# Mutating an antibody Fv against a RelE/StbE toxin

The target is an addiction module toxin of the RelE/StbE family, from Thermotogae.

Target sequence: MGMSYRIEFTTAAQKEYNKLDRTVQKRIDKAFLNLIDHYNGDKNVPRPDVKILTGKYYGLLRLRVGDYRVIFKLQNNTFVILVIHIIKRGDAYKK

Starting Fv, with VH and VL each numbered sequentially: VH: EVQLVQSGAEVKKPGESLKISCKGSGYTFTNRWIGWVRQMPGKGLEWMGMINPYNSDTRYSPSFQGQVTISADKSITTAYLQWSSLKASDTAMYYCARVVRIQGLIDLDPWGQGTLVTVSS VL: DIVMTQTPLSSPVTLGQPASISCRSSQSLQFLFHVDILSWLQQRPGQPPRLLIYKADDRASGVPDRFSGSGAGTDFTLKISRVEAEDVGVYYCMQFEDDLFTFGGGTKVEIK

Predicted structure:
Amino acid sequence: MGMSYRIEFTTAAQKEYNKLDRTVQKRIDKAFLNLIDHYNGDKNVPRPDVKILTGKYYGLLRLRVGDYRVIFKLQNNTFVILVIHIIKRGDAYKK
Amino acid sequence: EVQLVQSGAEVKKPGESLKISCKGSGYTFTNRWIGWVRQMPGKGLEWMGMINPYNSDTRYSPSFQGQVTISADKSITTAYLQWSSLKASDTAMYYCARVVRIQGLIDLDPWGQGTLVTVSS
Amino acid sequence: DIVMTQTPLSSPVTLGQPASISCRSSQSLQFLFHVDILSWLQQRPGQPPRLLIYKADDRASGVPDRFSGSGAGTDFTLKISRVEAEDVGVYYCMQFEDDLFTFGGGTKVEIK
Repeated sequence: MGMSYRIEFTTAAQKEYNKLDRTVQKRIDKAFLNLIDHYNGDKNVPRPDVKILTGKYYGLLRLRVGDYRVIFKLQNNTFVILVIHIIKRGDAYKK
Repeated sequence: EVQLVQSGAEVKKPGESLKISCKGSGYTFTNRWIGWVRQMPGKGLEWMGMINPYNSDTRYSPSFQGQVTISADKSITTAYLQWSSLKASDTAMYYCARVVRIQGLIDLDPWGQGTLVTVSS
Repeated sequence: DIVMTQTPLSSPVTLGQPASISCRSSQSLQFLFHVDILSWLQQRPGQPPRLLIYKADDRASGVPDRFSGSGAGTDFTLKISRVEAEDVGVYYCMQFEDDLFTFGGGTKVEIK
């Protein structure tokens, strides 16, 4: 195993990602590469817009990419960034 | 400027030992792994292994495990490749290269100038 | 074990004409849906290799725009739009996985 984080997706996150427009997917991929640099300690990359979630989402983080929020878990023991959900802001009108 | 400067060419006989060096400058030496690559005359590139100079964690290619020793001395920013008993088949050019992360992905940049090792009876 | 296969083995090219080099991997090199871990190295005669292309299609610093990379998954291409004398050398594709680098066998570009 190298000294770098890798990105893994839950089944739900993969489906959500696959439905996104190609331009949005590329923006998110670029944000993921930046996130990898960030958690590997590179101080010369843009700081990712990450917030720590609380309550029932304890232990999860949120990365903002434009109008989207990427919900993920950081597994430092295995150097994995586990993507759990990709949600567009403004889609709060769920039934 | 990041540089890797290798020790000079070597002419050896089978059975002799050898330790060649790769000195890094222009960056924080302990922040990056250093790898070694063999190129036999007229042939392609072969990965030998790498070392983390911070803690001496060493990862060998299966083809080279037990055939060479990779080491580092972080106090003089130098990595080493070593044979206990050279063979004629060890005749090759040996490169060191810095293991880097470029936009989240692992790569090799820069490379040293190479050390030609000739092993002949 | 990942095997990297390059074609052709040798590419004689007239100055100013294009060259195209193929690299095929035995396994997908996809890292993210739009990101592949595939690099190209250039080795000029008598010189060490240098990084030419990373992430399948991004030029390294100082690399002229006549060099371009393309492809995804298992099939990748390096193109030189107009070959110059300084482009003579051997080109290698390269990938990294599980703490191991693997190189293609190389493609020699030469002026005919």

All structures and binding effects here are inferred by computation, not measured.

## The VH loops

Step 1. VH L105, in CDR-H3, rests against target L33. If we introduce L105I, should we expect the binder to improve?

Prediction: No, expect a decline. Isoleucine keeps no stable contact with the target. It is the same size as leucine, so its branching nearer the backbone probably spoils the fit.

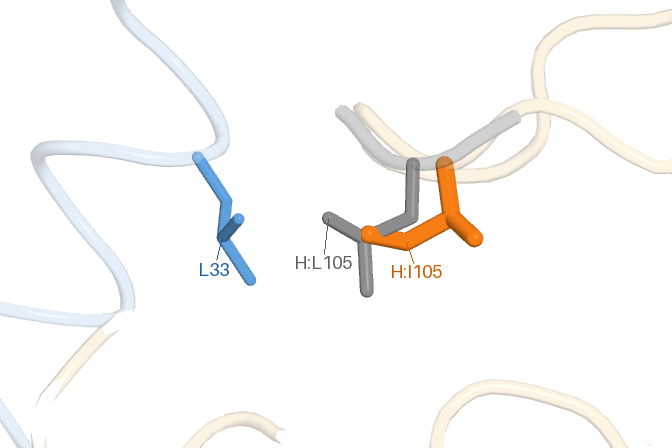
VH L105I beside target L33, with the old side chain gray, the new one orange and the target blue. Dashes in these pictures mark polar contacts in a single prediction; the text goes by what most predictions agree on, which may be fewer bonds.

Step 2. VH P53, in CDR-H2, has no lasting target contact. Is P53L worth synthesizing for tighter binding?

Prediction: Yes, likely worth it, and P53L joins the running best. Leucine makes no lasting contact either, but VL K55 now meets target L33. Replacing the rigid proline may let the loops settle differently, though the contacts do not establish a cause.

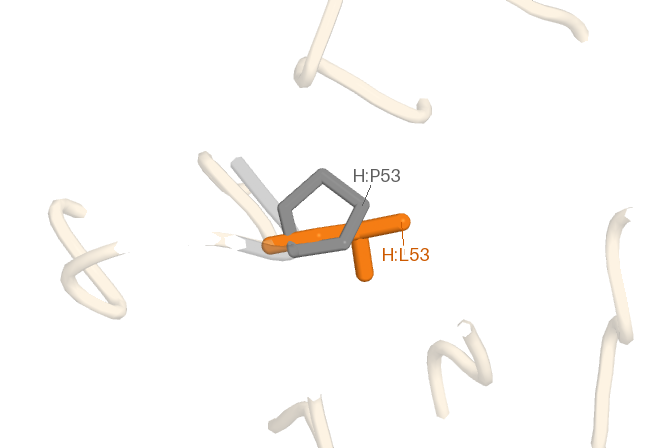
VH P53L, with no target residue near enough to draw.

## CDR-L1 at target Y17

Step 3. VL F33 lies against Y17, on a target helix. Is F33K a gain or a loss for binding?

Prediction: Seemingly a large gain, and F33K is carried forward with VH P53L. Lysine still lies against target Y17. Its hydrocarbon stem may preserve the packing while its charged tip suits polar surroundings that include target D29, although no salt bridge appears.

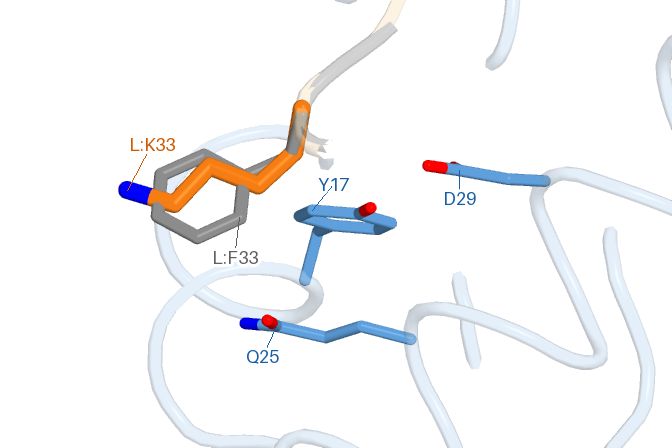
VL F33K with target Y17, Q25 and D29.

## Loop positions outside the contact surface

Step 4. VH F29, in CDR-H1, does not steadily touch the target. Should we expect F29Y to improve on the running best?

Prediction: No, expect no meaningful change. Tyrosine also stays out of contact, so its hydroxyl presumably finds no target partner. The mutation is not kept.

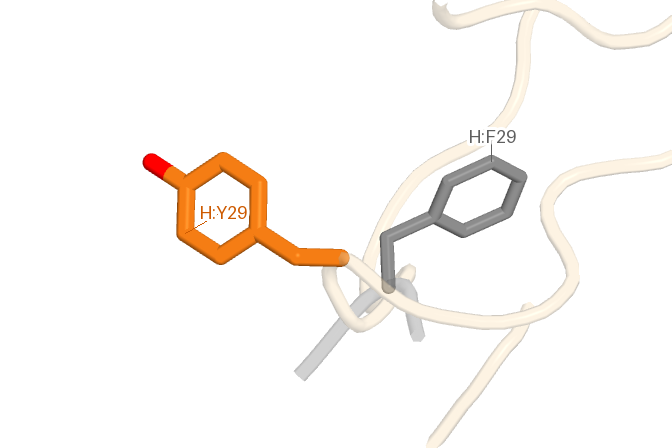
VH F29Y, with the earlier binder overlaid on the new pose and no target residue close by.

Step 5. VH D107, in CDR-H3, has no regular partner on the target. Is D107N worth making for tighter binding?

Prediction: Probably not; modelled binding looks unchanged, and D107 stays. Asparagine finds no partner either, suggesting that this negative charge matters little.

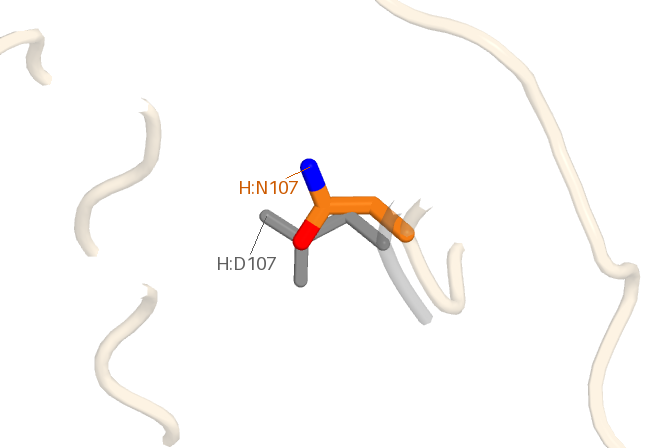
VH D107N, with no target residue within drawing range.

Step 6. VL D36, in CDR-L1, makes no persistent target contact. Is D36Y a gain or a loss?

Prediction: Seemingly a wash, so the running best stands. The ring gains no contact. Elsewhere, VH R59 hydrogen-bonds to the backbone of target M1 while VH L105 leaves target L33, changes that may offset each other.

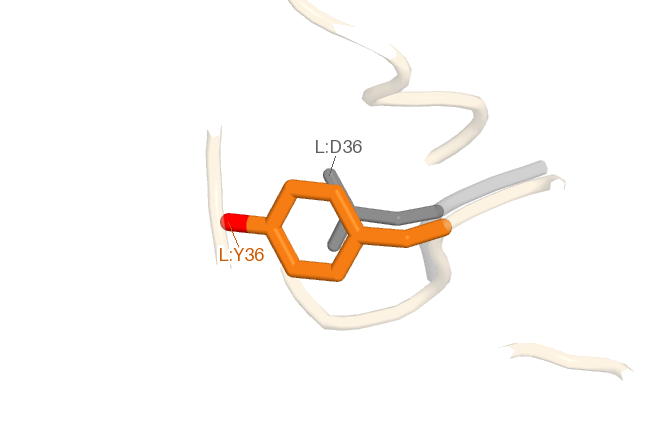
VL D36Y, with no target residue close enough to show.

## Around target L33

Step 7. VL F31, in CDR-L1, spans target R6 on a strand and L33 and I36 on a helix. If we introduce F31H, should the binder improve?

Prediction: No, expect a steep decline. Histidine only grazes target I7, L33 and I36, and VH L105 loses target L33. A smaller, more polar ring probably covers this hydrophobic patch poorly.

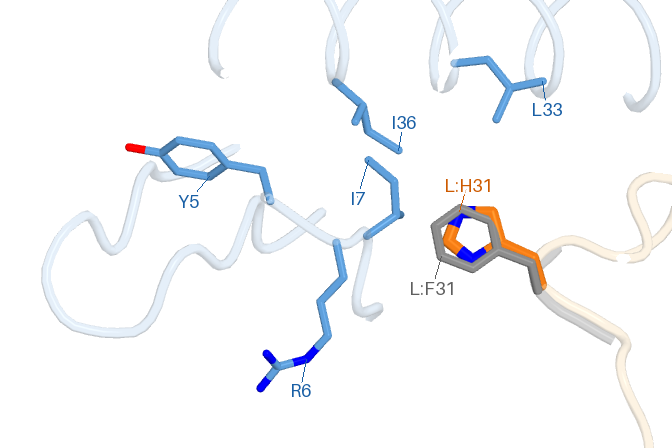
VL F31H among target Y5, R6, I7, L33 and I36.

Step 8. VL K55, in CDR-L2, leans on target L33. Is K55L worth synthesizing if the goal is tighter binding?

Prediction: No, it is expected to bind far worse. Leucine still reaches target L33, but the Fv shifts. VL D57 gains a salt bridge to target K26, VH Q103 gains a backbone hydrogen bond to target D37, and VH W33 trades target M3 for M1. VH M50 loses target M3, and VH R101 loses target N40. Lysine may therefore help maintain a more favorable overall orientation.

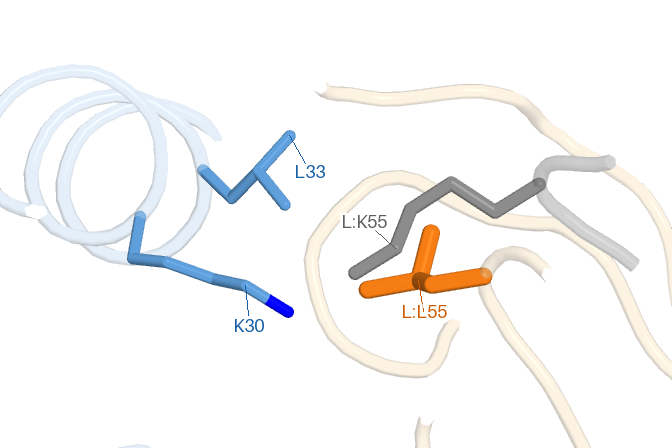
VL K55L with target K30 and L33.

## The target's N-terminal segment

Step 9. VH I106, in CDR-H3, touches target M3 and S4. Does I106V help or hurt binding?

Prediction: Seemingly neither, and I106 stays. The shorter valine keeps only target M3, which VH M50 loses, and VH W33 picks up target G2. VH R101 exchanges its salt bridge with target D37 for contact with I36 and a hydrogen bond to the M3 backbone. These trades may roughly balance.

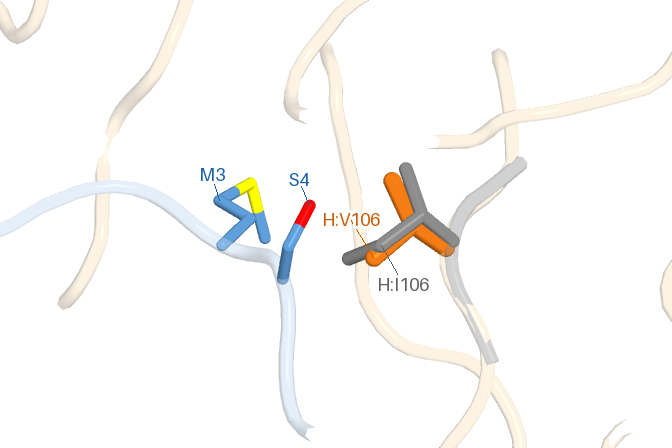
VH I106V next to target M3 and S4.

## CDR-L1 along the helix and strand

Step 10. VL L32 nestles among target I7 on the strand and D29, F32 and L33 on the helix. Should we expect an improvement from L32W?

Prediction: No, expect a large decline. Tryptophan keeps those neighbors, adds target F9 and I36, and hydrogen-bonds to D29. Further contacts form elsewhere, but VL F31 loses target L33, and VL H34 loses target K26 and its backbone hydrogen bond to D29. The bulky ring seems to win contacts at the expense of the loop's fit.

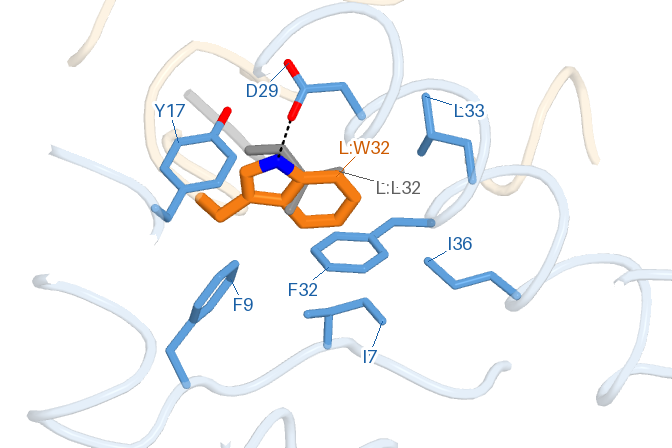
VL L32W among target I7, F9, Y17, D29, F32, L33 and I36.

Step 11. The running best retains VL L32 against target I7, D29, F32 and L33. Is L32Y worth making?

Prediction: No, computed binding is much worse. The variant cannot be placed reliably on the target, so its contacts are unknown. Like tryptophan, tyrosine may be the wrong shape for this site.

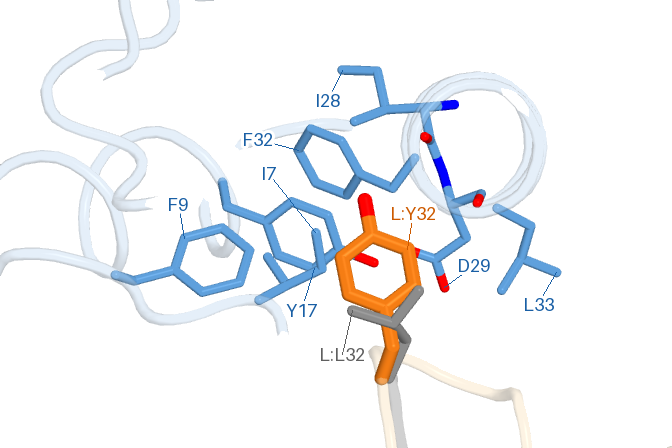
VL L32Y overlaid on the earlier design's pose, near target I7, F9, D29, F32 and L33.

Step 12. VL V35 sits against target L33. Is V35H a gain or a loss?

Prediction: Seemingly a heavy loss, with no dependable bound arrangement to inspect. A larger, polar ring plausibly fits badly where a compact hydrophobic side chain meets the helix.

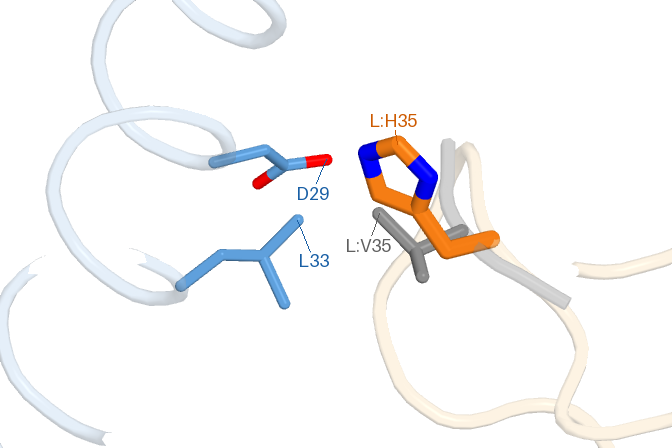
VL V35H beside target D29 and L33.

Step 13. VL H34 lies along target R22, Q25, K26 and D29, with a hydrogen bond to Q25 and a backbone hydrogen bond to D29. Should H34L improve the binder?

Prediction: No, expect a sharp decline. The complex is too uncertain to assign contacts. Leucine's side chain cannot hydrogen-bond, which probably makes it a poor match for this polar stretch.

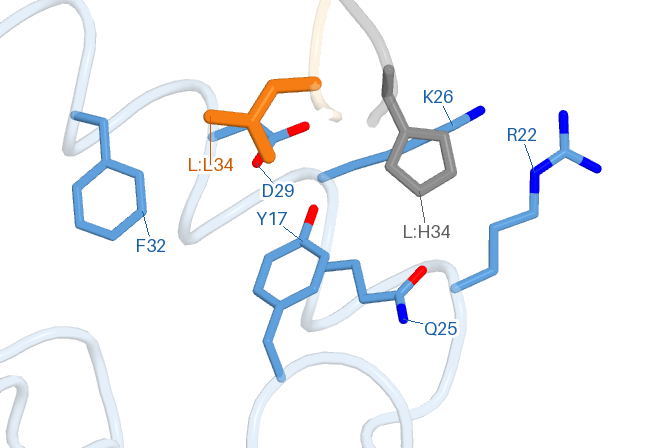
VL H34L overlaid on the earlier design's pose, near target R22, Q25, K26 and D29.

## CDR-H3 at target D37

Step 14. VH G104 makes a backbone hydrogen bond to target D37. Is G104A worth synthesizing?

Prediction: Probably not; modelled binding is about the same, and glycine stays. Alanine preserves the bond and adds contact with target L33 and I36. Meanwhile, VH R101 loses its packing against target D37, VH W33 and M50 switch from target M3 to M1, and VH V99 also meets M1. The methyl group seems to fit without a net benefit.

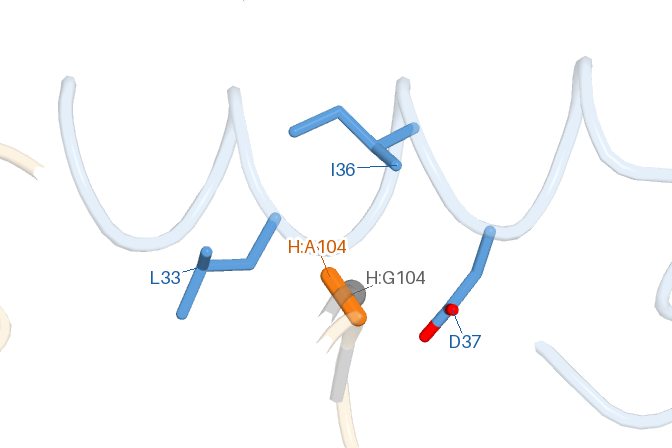
VH G104A with target L33, I36 and D37.

## Between target I7 and F32

Step 15. VL L32 touches the acidic target D29 as well as I7, F32 and L33. Is L32K a gain or a loss?

Prediction: Seemingly a major loss, and no trustworthy binding geometry emerges. Burying a charge among hydrophobic residues probably costs more than target D29 could repay. Together with the two aromatic mutations, this suggests that both leucine's shape and its nonpolar character matter.

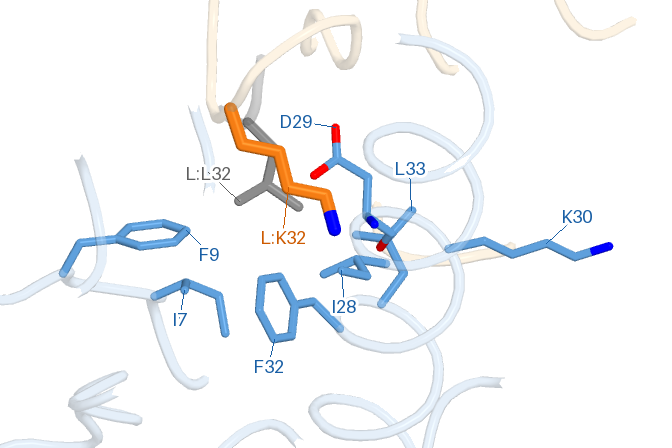
VL L32K overlaid on the earlier design's pose, near target I7, F9, D29, F32 and L33.

## The whole interface

The best design overall carries VH P53L and VL F33K. It is predicted to be far better than the start, and its interface is modelled with confidence.

Final sequence: VH: EVQLVQSGAEVKKPGESLKISCKGSGYTFTNRWIGWVRQMPGKGLEWMGMINLYNSDTRYSPSFQGQVTISADKSITTAYLQWSSLKASDTAMYYCARVVRIQGLIDLDPWGQGTLVTVSS VL: DIVMTQTPLSSPVTLGQPASISCRSSQSLQFLKHVDILSWLQQRPGQPPRLLIYKADDRASGVPDRFSGSGAGTDFTLKISRVEAEDVGVYYCMQFEDDLFTFGGGTKVEIK

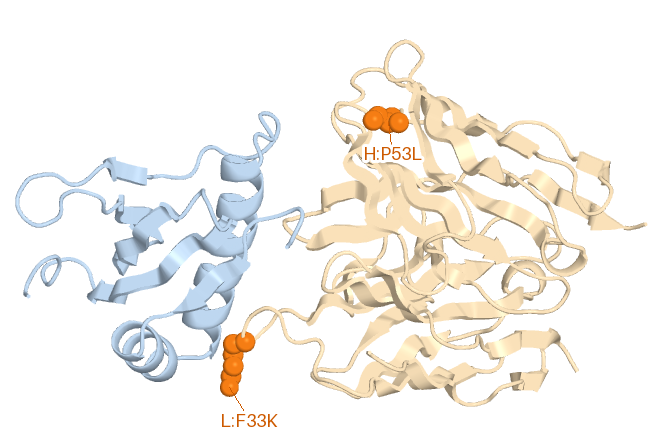
The final complex, with the target pale blue, the binder pale orange and the mutated side chains as orange spheres.

The predictions favor closely fitted hydrophobic cover over target L33 and its neighbors: phenylalanine at VL 31, leucine at VL 32, valine at VL 35 and leucine at VH 105. Around that patch they favor polar side chains, with histidine at VL 34 bonding to target Q25 and lysines at VL 33 and VL 55. They also prefer leucine to proline at VH 53, apparently for an indirect reason.

VH R101 and the VH G104 backbone hold target D37, while VH W33, M50, V99 and I106 and VL F96 surround target M3. This region appears to tolerate small changes without gaining from them. The predictions argue against aromatic bulk or a positive charge at VL 32, histidine at VL 31 or VL 35, leucine at VL 34 or VL 55, and isoleucine at VH 105.